Biochemist: The target is a bacterial HTH cro/C1-type domain-containing protein.

Target sequence: MNPFEIGKTLKSRRQLLGVDQQSLAQLSGVSVHTLSNIESGKGNPSLLVLGRLLDALGMELKVGIRNVG

Starting nanobody, numbered sequentially: QVQLVESGGGLVQPRGSLRLSCAASGFTLSTALVSWYRQAPGKEREMVSTILMVTLKTNYSDSVKGRFTISRDNAKNTVYLHMNSLKPEDTAVYYCNAKTRGLNPWGQGTQVTVSS

Folding the sequences together gives this model.
């Protein structure tokens, strides 16, 4: 997934939970500015920052081996 | 019909403990973002603690980390703020807020006074 797809996915989950950006920032410890950039695909967050957002949203990051078949 | 009611405030000595309750009626907290705020005389209201009920993720202001714990009891439709190691600086009116599905109710507040 690219940064735009990741950002769109995070925004959709946040909106589904009924949480505005300020509230998610307070919950996750990530600044509103950083969150806004990530959701728009303009950010390049560290894995730690992304992990805080995913944890607050009840999401996880998985790393897998591609199926070649 | 939609209501939040805080309780459990009072006068306590330094290094004492209190448990505040925030009970909801007319709606469920089970999908809410529930936050505790406080406001001391002459100061702006500040966030103390927050919990997103769907994921159970919590956060705290730096001023209360390690001393305060937010928890919930879904059966009682209630969120608690457990306050330990209380300081005179914690003296304030404490307010509960819930954000859910187009609702944003606030409680009327409960006074916490830590004697100096």
């Amino acid at each position: 997934m690219n940064p735009f797809e990741i950002g769109k996915t995070l925004k959709s989950r946040r909106q589904l939970l009924g949480v505005d950006q300020q509230s998610l920032a307070q919950l996750s410890g990530v600044s509103v500015h950083t969150l806004s950039n990530i959701e728009s695909g303009k950010g390049n967050p560290s894995l730690l920052v992304l992990g805080r957002l995913l944890d607050a949203l009840g999401m996880e990051l998985k790393v897998g081996i591609r199926n070649v078949g | 019909q939609v209501q939040l009611v805080e309780s459990g405030g009072g006068l306590v000595q330094p290094r004492g403990s209190l448990r505040l309750s925030c009970a909801a009626s007319g709606f469920t907290l089970s999908t809410a973002l529930v936050s505790w705020y406080r406001q001391a005389p002459g100061k702006e209201r500040e966030m103390v603690s927050t919990i997103l009920m769907v994921t159970l993720k919590t956060n705290y202001s730096d001023s209360v980390k390690g001393r305060f714990t937010i928890s919930r009891d879904n059966a009682k439709n209630t969120v608690y703020l457990h306050m330990n190691s209380l300081k005179p600086e914690d003296t304030a009116v404490y307010y509960c807020n819930a954000k859910t599905r187009g609702l944003n109710p606030w409680g009327q507040g409960t006074q916490v006074t830590v004697s100096s």

Structural biologist: Every structure and outcome here is computed, and none has been checked by experiment.

Biochemist: Take T50E+N59Y in CDR2. Both original residues touch target Leu27, and Asn59 hydrogen-bonds to the backbone of target Gln26. How does the favourability of binding change?

Structural biologist: It is predicted to be about the same, so the starting design remains the template. Glu50 still touches Leu27, and Tyr59 packs against Gln26 and Leu27. That packing may offset losing the backbone bond and the contacts of binder Leu33 and Lys99 with target Ser23.

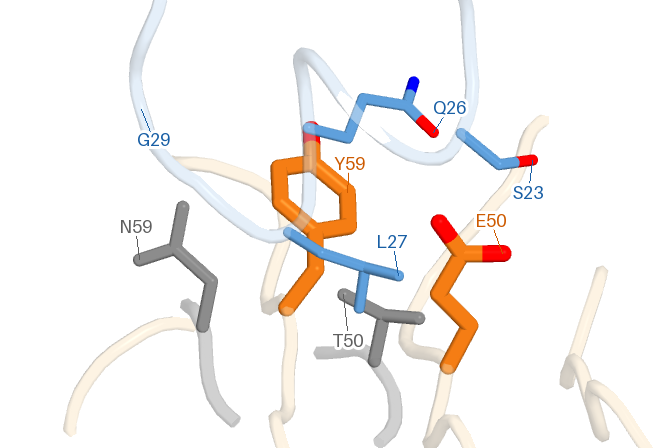
T50E+N59Y near target Ser23, Gln26, Leu27 and Gly29, with old side chains gray, new ones orange and target residues blue. The close-ups each come from a single predicted structure, whose polar contacts are dashed; the discussion ignores those that don't recur across predictions.

Biochemist: CDR2's Leu52 rests against target Val19 and Leu27. Does L52P gain or lose affinity?

Structural biologist: It loses a great deal of predicted affinity, and no reliable pose emerges. Proline probably covers less of that hydrophobic patch and may distort the loop.

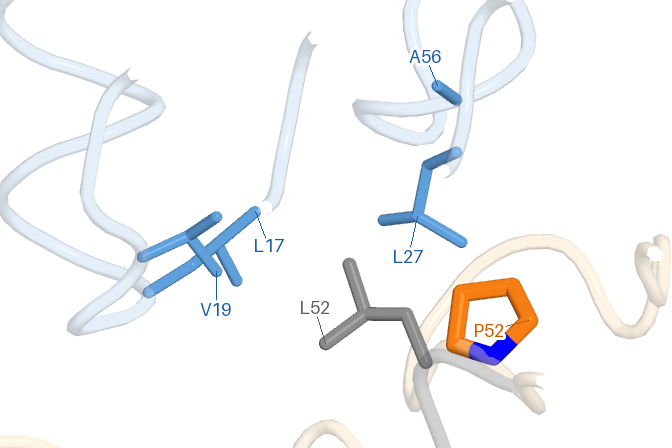
L52P near target Leu17, Val19, Leu27 and Ala56.

Biochemist: L52W+K99R also changes CDR3's Lys99, which forms a salt bridge with target Asp20 and a hydrogen bond with Ser23. Describe how this mutant binds.

Structural biologist: More weakly than the template, by prediction, and its placement is uncertain. Both side chains grow and might fit poorly, but I can't separate their effects.

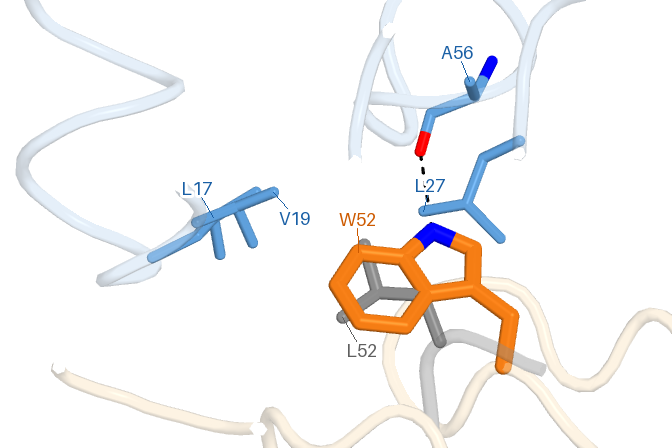
L52W near target Leu17, Val19, Leu27 and Ala56.

Biochemist: L52I+K57I changes that leucine along with CDR2's Lys57, which lies against target Leu27 and Ala56 and pairs with Asp55. What happens to binding?

Structural biologist: It becomes far less favourable in the model, with no trustworthy arrangement. Isoleucine cannot form the salt bridge, and branching near the backbone may suit either site badly.

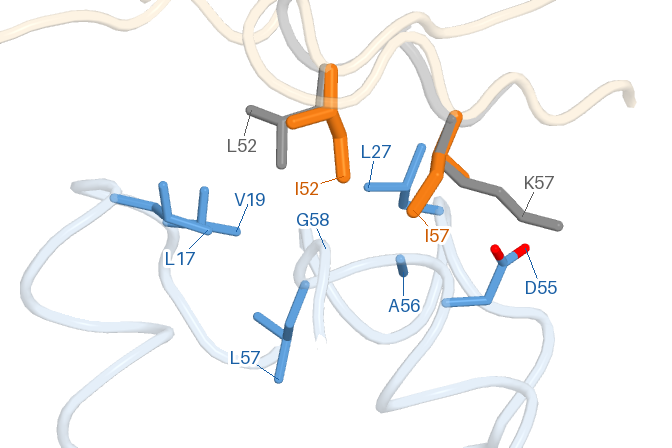
L52I+K57I laid onto the template's pose, near target Leu17, Val19, Leu27, Asp55, Ala56, Leu57 and Gly58.

Biochemist: Is affinity gained or lost with T50N, at the threonine touching target Leu27?

Structural biologist: A loss is predicted, and the docking is unsure. Threonine's methyl group may suit the leucine better than an amide does. Glutamate was tolerated alongside N59Y, though, so polarity alone doesn't explain it.

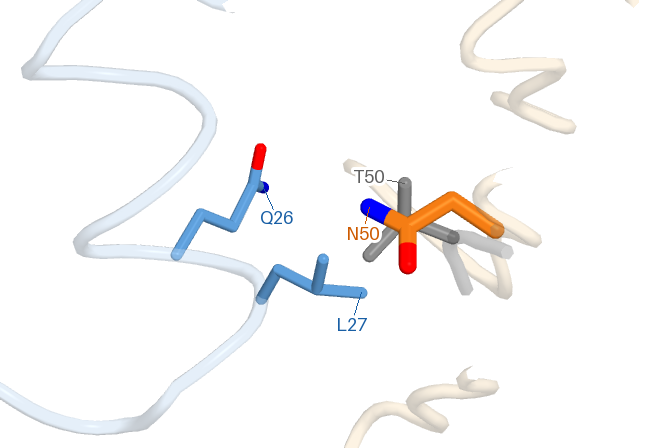
T50N near target Gln26 and Leu27.

Biochemist: In CDR2, Val54 touches target Leu17, while Thr58 only grazes Leu27. How does V54I+T58R bind?

Structural biologist: It is expected to bind much as the template does, so neither edit is kept. Ile54 still meets Leu17, Arg58 stays peripheral, and binder Lys57 adds packing against target Asp55. The interface seems little altered.

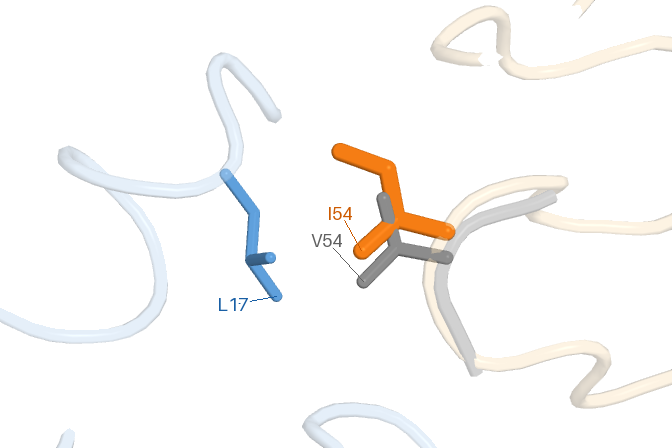
V54I beside target Leu17.

Biochemist: K57Y replaces the lysine touching target Leu27, Ala56 and Asp55. How is binding affected?

Structural biologist: Its predicted favourability goes up, and this becomes the template. Tyr57 packs against all three helical residues. Target Leu27 also gains contact with binder Leu33 and a backbone hydrogen bond from Asn59. The broad ring apparently more than repays the lost salt bridge.

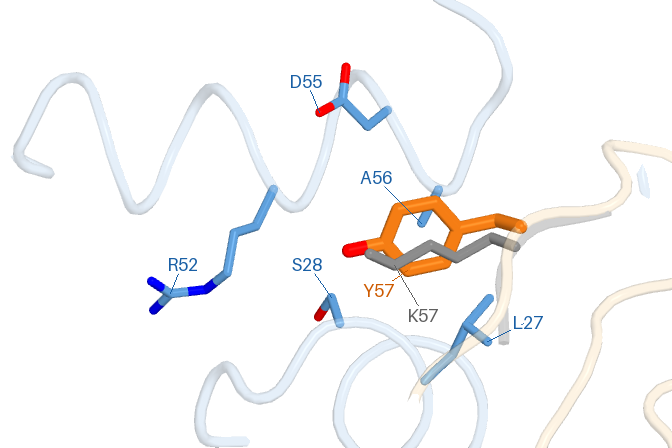
K57Y near target Leu27, Ser28, Arg52, Asp55 and Ala56.

Biochemist: Does Y57E, replacing that ring against target Leu27, Asp55 and Ala56, gain or lose affinity?

Structural biologist: The computed loss is large, and the complex has no dependable geometry. Glutamate probably gives up packing while bringing negative charge close to Asp55.

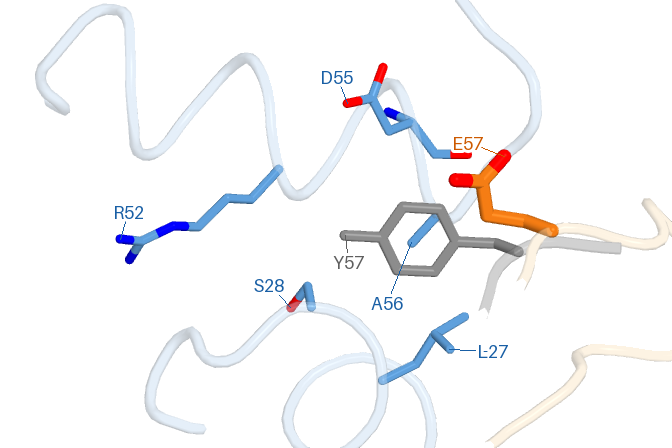
Y57E near target Leu27, Ser28, Arg52, Asp55 and Ala56.

Biochemist: And how does Y57L bind, with leucine replacing the same tyrosine?

Structural biologist: Far more weakly, the prediction says, without a credible pose. Hydrophobicity alone seems insufficient. Tyrosine and lysine both reach farther and end in polar groups, which may suit a patch bordered by target Asp55.

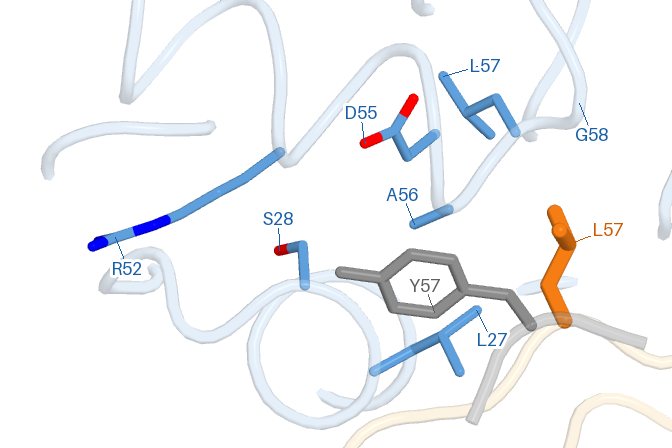
Y57L near target Leu27, Ser28, Arg52, Asp55, Ala56, Leu57 and Gly58.

Biochemist: CDR1's Leu33 touches target Ser23 and Leu27, and binder Val54 touches target Leu17. What does L33Y+V54E do to binding?

Structural biologist: Modelled favourability rises, and both edits join the template. Tyr33 keeps the packing and adds hydrogen bonds to Gln26 and the Ser23 backbone. Glu54 still touches Leu17, while binder Thr50 moves from Leu27 to Gln26. The new bonds along that target helix plausibly help, though neither edit is tested alone.

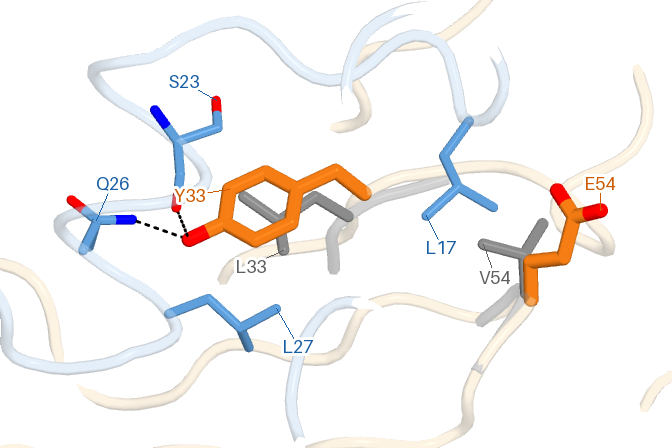
L33Y+V54E near target Leu17, Ser23, Gln26 and Leu27.

Biochemist: T58S trims the binder threonine that skims target Leu27. Is affinity gained or lost?

Structural biologist: A gain is predicted, and the edit is carried forward. Ser58 hardly meets Leu27 either, but binder Thr50 returns from Gln26 to Leu27. The effect may be indirect, since position 58's own contacts don't explain it.

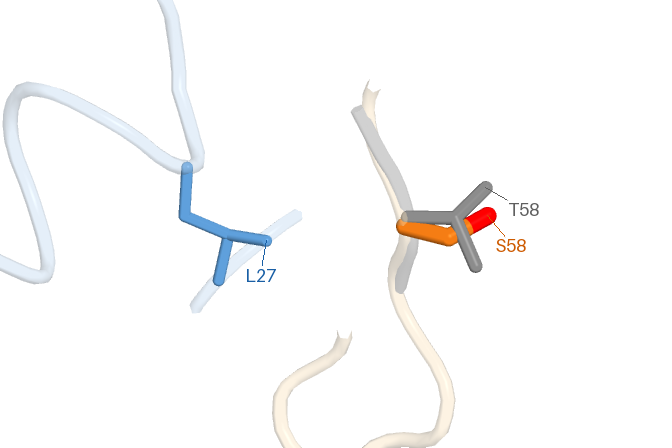
T58S beside target Leu27.

Biochemist: Y33F+T50W alters two binder residues touching target Leu27, with Tyr33 also bonded to Ser23 and Gln26. Describe this mutant's binding.

Structural biologist: It is modelled as much weaker, with its position unresolved. Phenylalanine lacks the hydrogen-bonding hydroxyl, and tryptophan may crowd Leu27. Either could be responsible.

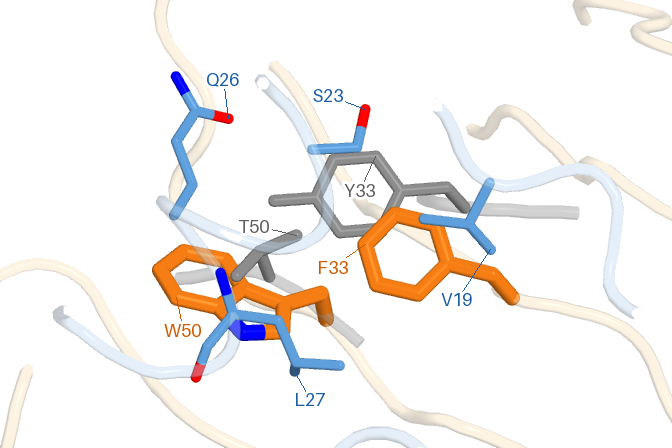
Y33F+T50W near target Val19, Ser23, Gln26 and Leu27.

Biochemist: Binder Leu52 has been resting on target Val19 and Leu27, whereas CDR3's Arg101 has no consistent partner. How does L52Y+R101P affect favourability?

Structural biologist: It goes up in the prediction, giving a new template with a shifted pose. Tyr52 hydrogen-bonds to target Arg13, and both new residues pack against Leu17. Binder Tyr33 trades its earlier hydrogen bonds for one to the target's Ala56 backbone, and reaches Val19. Binder Glu54 leaves Leu17, while Lys99 adds packing against target Ser23. Better coverage of the hydrophobic patch may explain the gain, but the credit belongs to the pair.

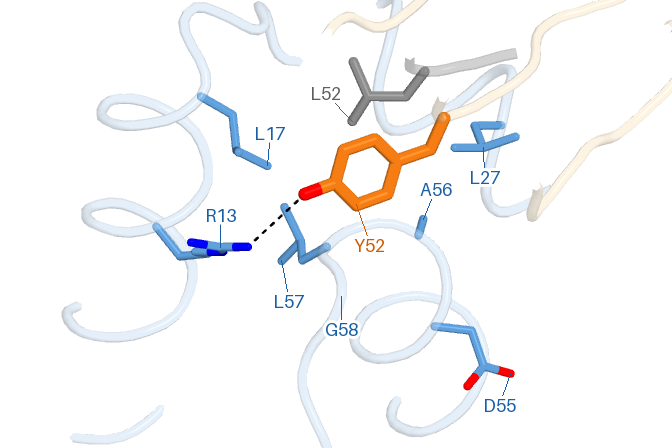
L52Y near target Arg13, Leu17, Leu27, Asp55, Ala56, Leu57 and Gly58.

Biochemist: Y52I+K99Y replaces the tyrosine at target Arg13 and Leu17, and the lysine bonded to Ser23. Does it lose or gain affinity?

Structural biologist: Predicted affinity falls sharply, and no convincing complex appears. Isoleucine cannot hydrogen-bond to Arg13, and a rigid ring may fit poorly beside Ser23. Their contributions remain entangled.

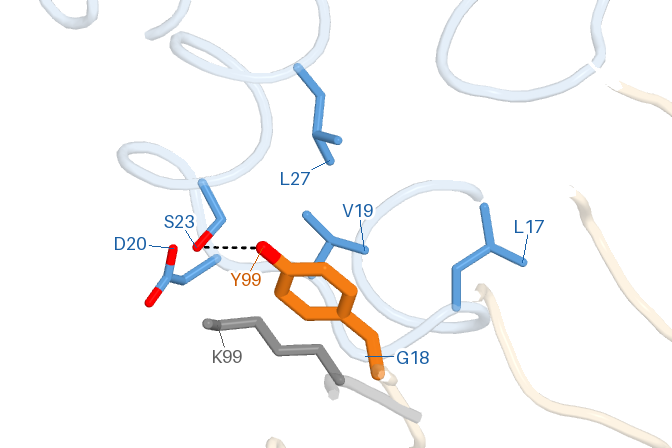
K99Y near target Leu17, Gly18, Val19, Asp20, Ser23 and Leu27.

Biochemist: CDR2's Met53 makes no lasting target contact, while Lys99 touches and bonds to target Ser23. How does M53V+K99Q bind?

Structural biologist: It is expected to bind more tightly, and becomes the template. Val53 likewise has no steady partner. Gln99 packs against target Val19 and hydrogen-bonds to Ser23 and to both the backbone and side chain of Asp20. An amide can donate and accept hydrogen bonds, which likely suits this loop edge, although Val53 could help indirectly.

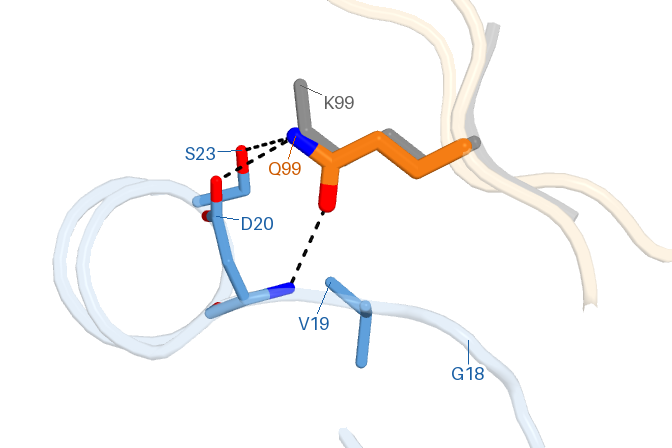
K99Q near target Gly18, Val19, Asp20 and Ser23.

Biochemist: Binder Ser35, in CDR1, brushes target Ser23 and Gln26. Tyr52 now only lightly touches target Arg13, Leu17, Leu27, Ala56, Leu57 and Gly58. How does S35N+Y52G affect binding?

Structural biologist: Computed favourability drops steeply, so the template stands. Asn35 bonds to Ser23, but Gly52 retains just a glancing contact with Leu27. Binder Tyr57 loses target Ala56, and Asn59 loses its bond to the Leu27 backbone. The ring at 52 may support its neighbours, though Asn35 could also disturb them.

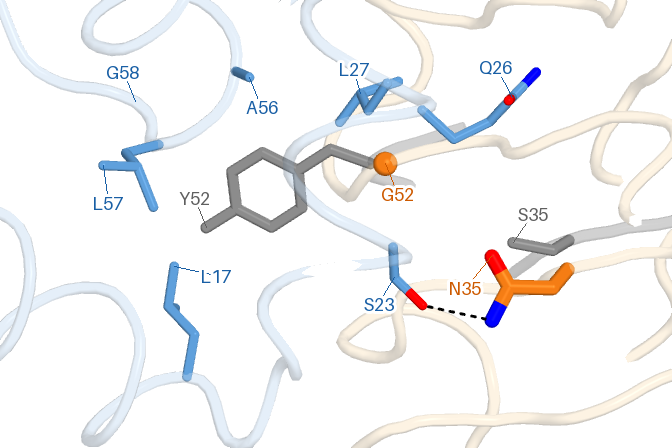
S35N+Y52G near target Leu17, Ser23, Gln26, Leu27, Ala56, Leu57 and Gly58.

Biochemist: Which design is best overall?

Structural biologist: The one carrying L33Y+L52Y+M53V+V54E+K57Y+T58S+K99Q+R101P. It is predicted to bind far better than the starting nanobody, with a confidently modelled interface.

Its sequence is: QVQLVESGGGLVQPRGSLRLSCAASGFTLSTAYVSWYRQAPGKEREMVSTIYVETLYSNYSDSVKGRFTISRDNAKNTVYLHMNSLKPEDTAVYYCNAQTPGLNPWGQGTQVTVSS

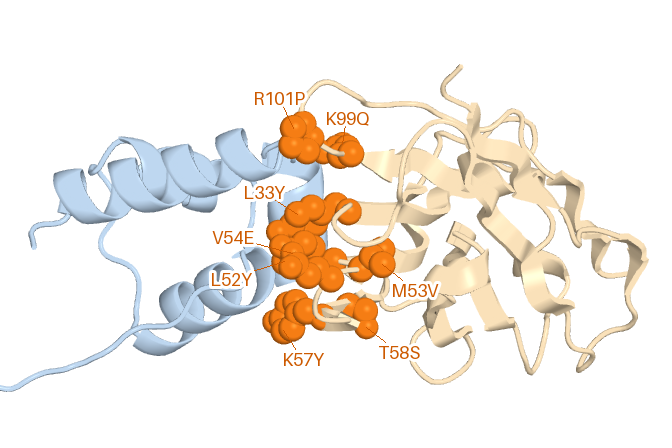
The whole final complex, with the target pale blue, the binder pale orange and side chains that differ from the start as orange spheres.

Biochemist: What does this target want from a binder?

Structural biologist: The predictions favour covering target Leu17, Val19 and Leu27 while hydrogen-bonding around them. Binder Tyr33 spans all three and bonds to the target's Ala56 backbone. Tyr57, the clearest single improvement in direct packing, covers Leu27, Asp55 and Ala56. Compact Thr50 adds contact with Leu27, and Pro101 with Leu17.

At the polar edges, the models favour neutral hydrogen-bonding groups: binder Gln99 for target Asp20 and Ser23, and Asn59 for the backbone of Gln26 and Leu27. Framework Tyr37 bonds to Gln26, and both it and Met47 pack against that residue. Tyrosine at binder position 52 and serine at 58 are also favoured, despite little direct contact.

The predictions argue against glutamate or leucine at binder position 57, proline at 52 and asparagine at 50. Isoleucine, glycine or tryptophan at 52, isoleucine at 57, tryptophan at 50, phenylalanine at 33, asparagine at 35, and arginine or tyrosine at 99 fare poorly only in paired edits, so those warnings are less certain.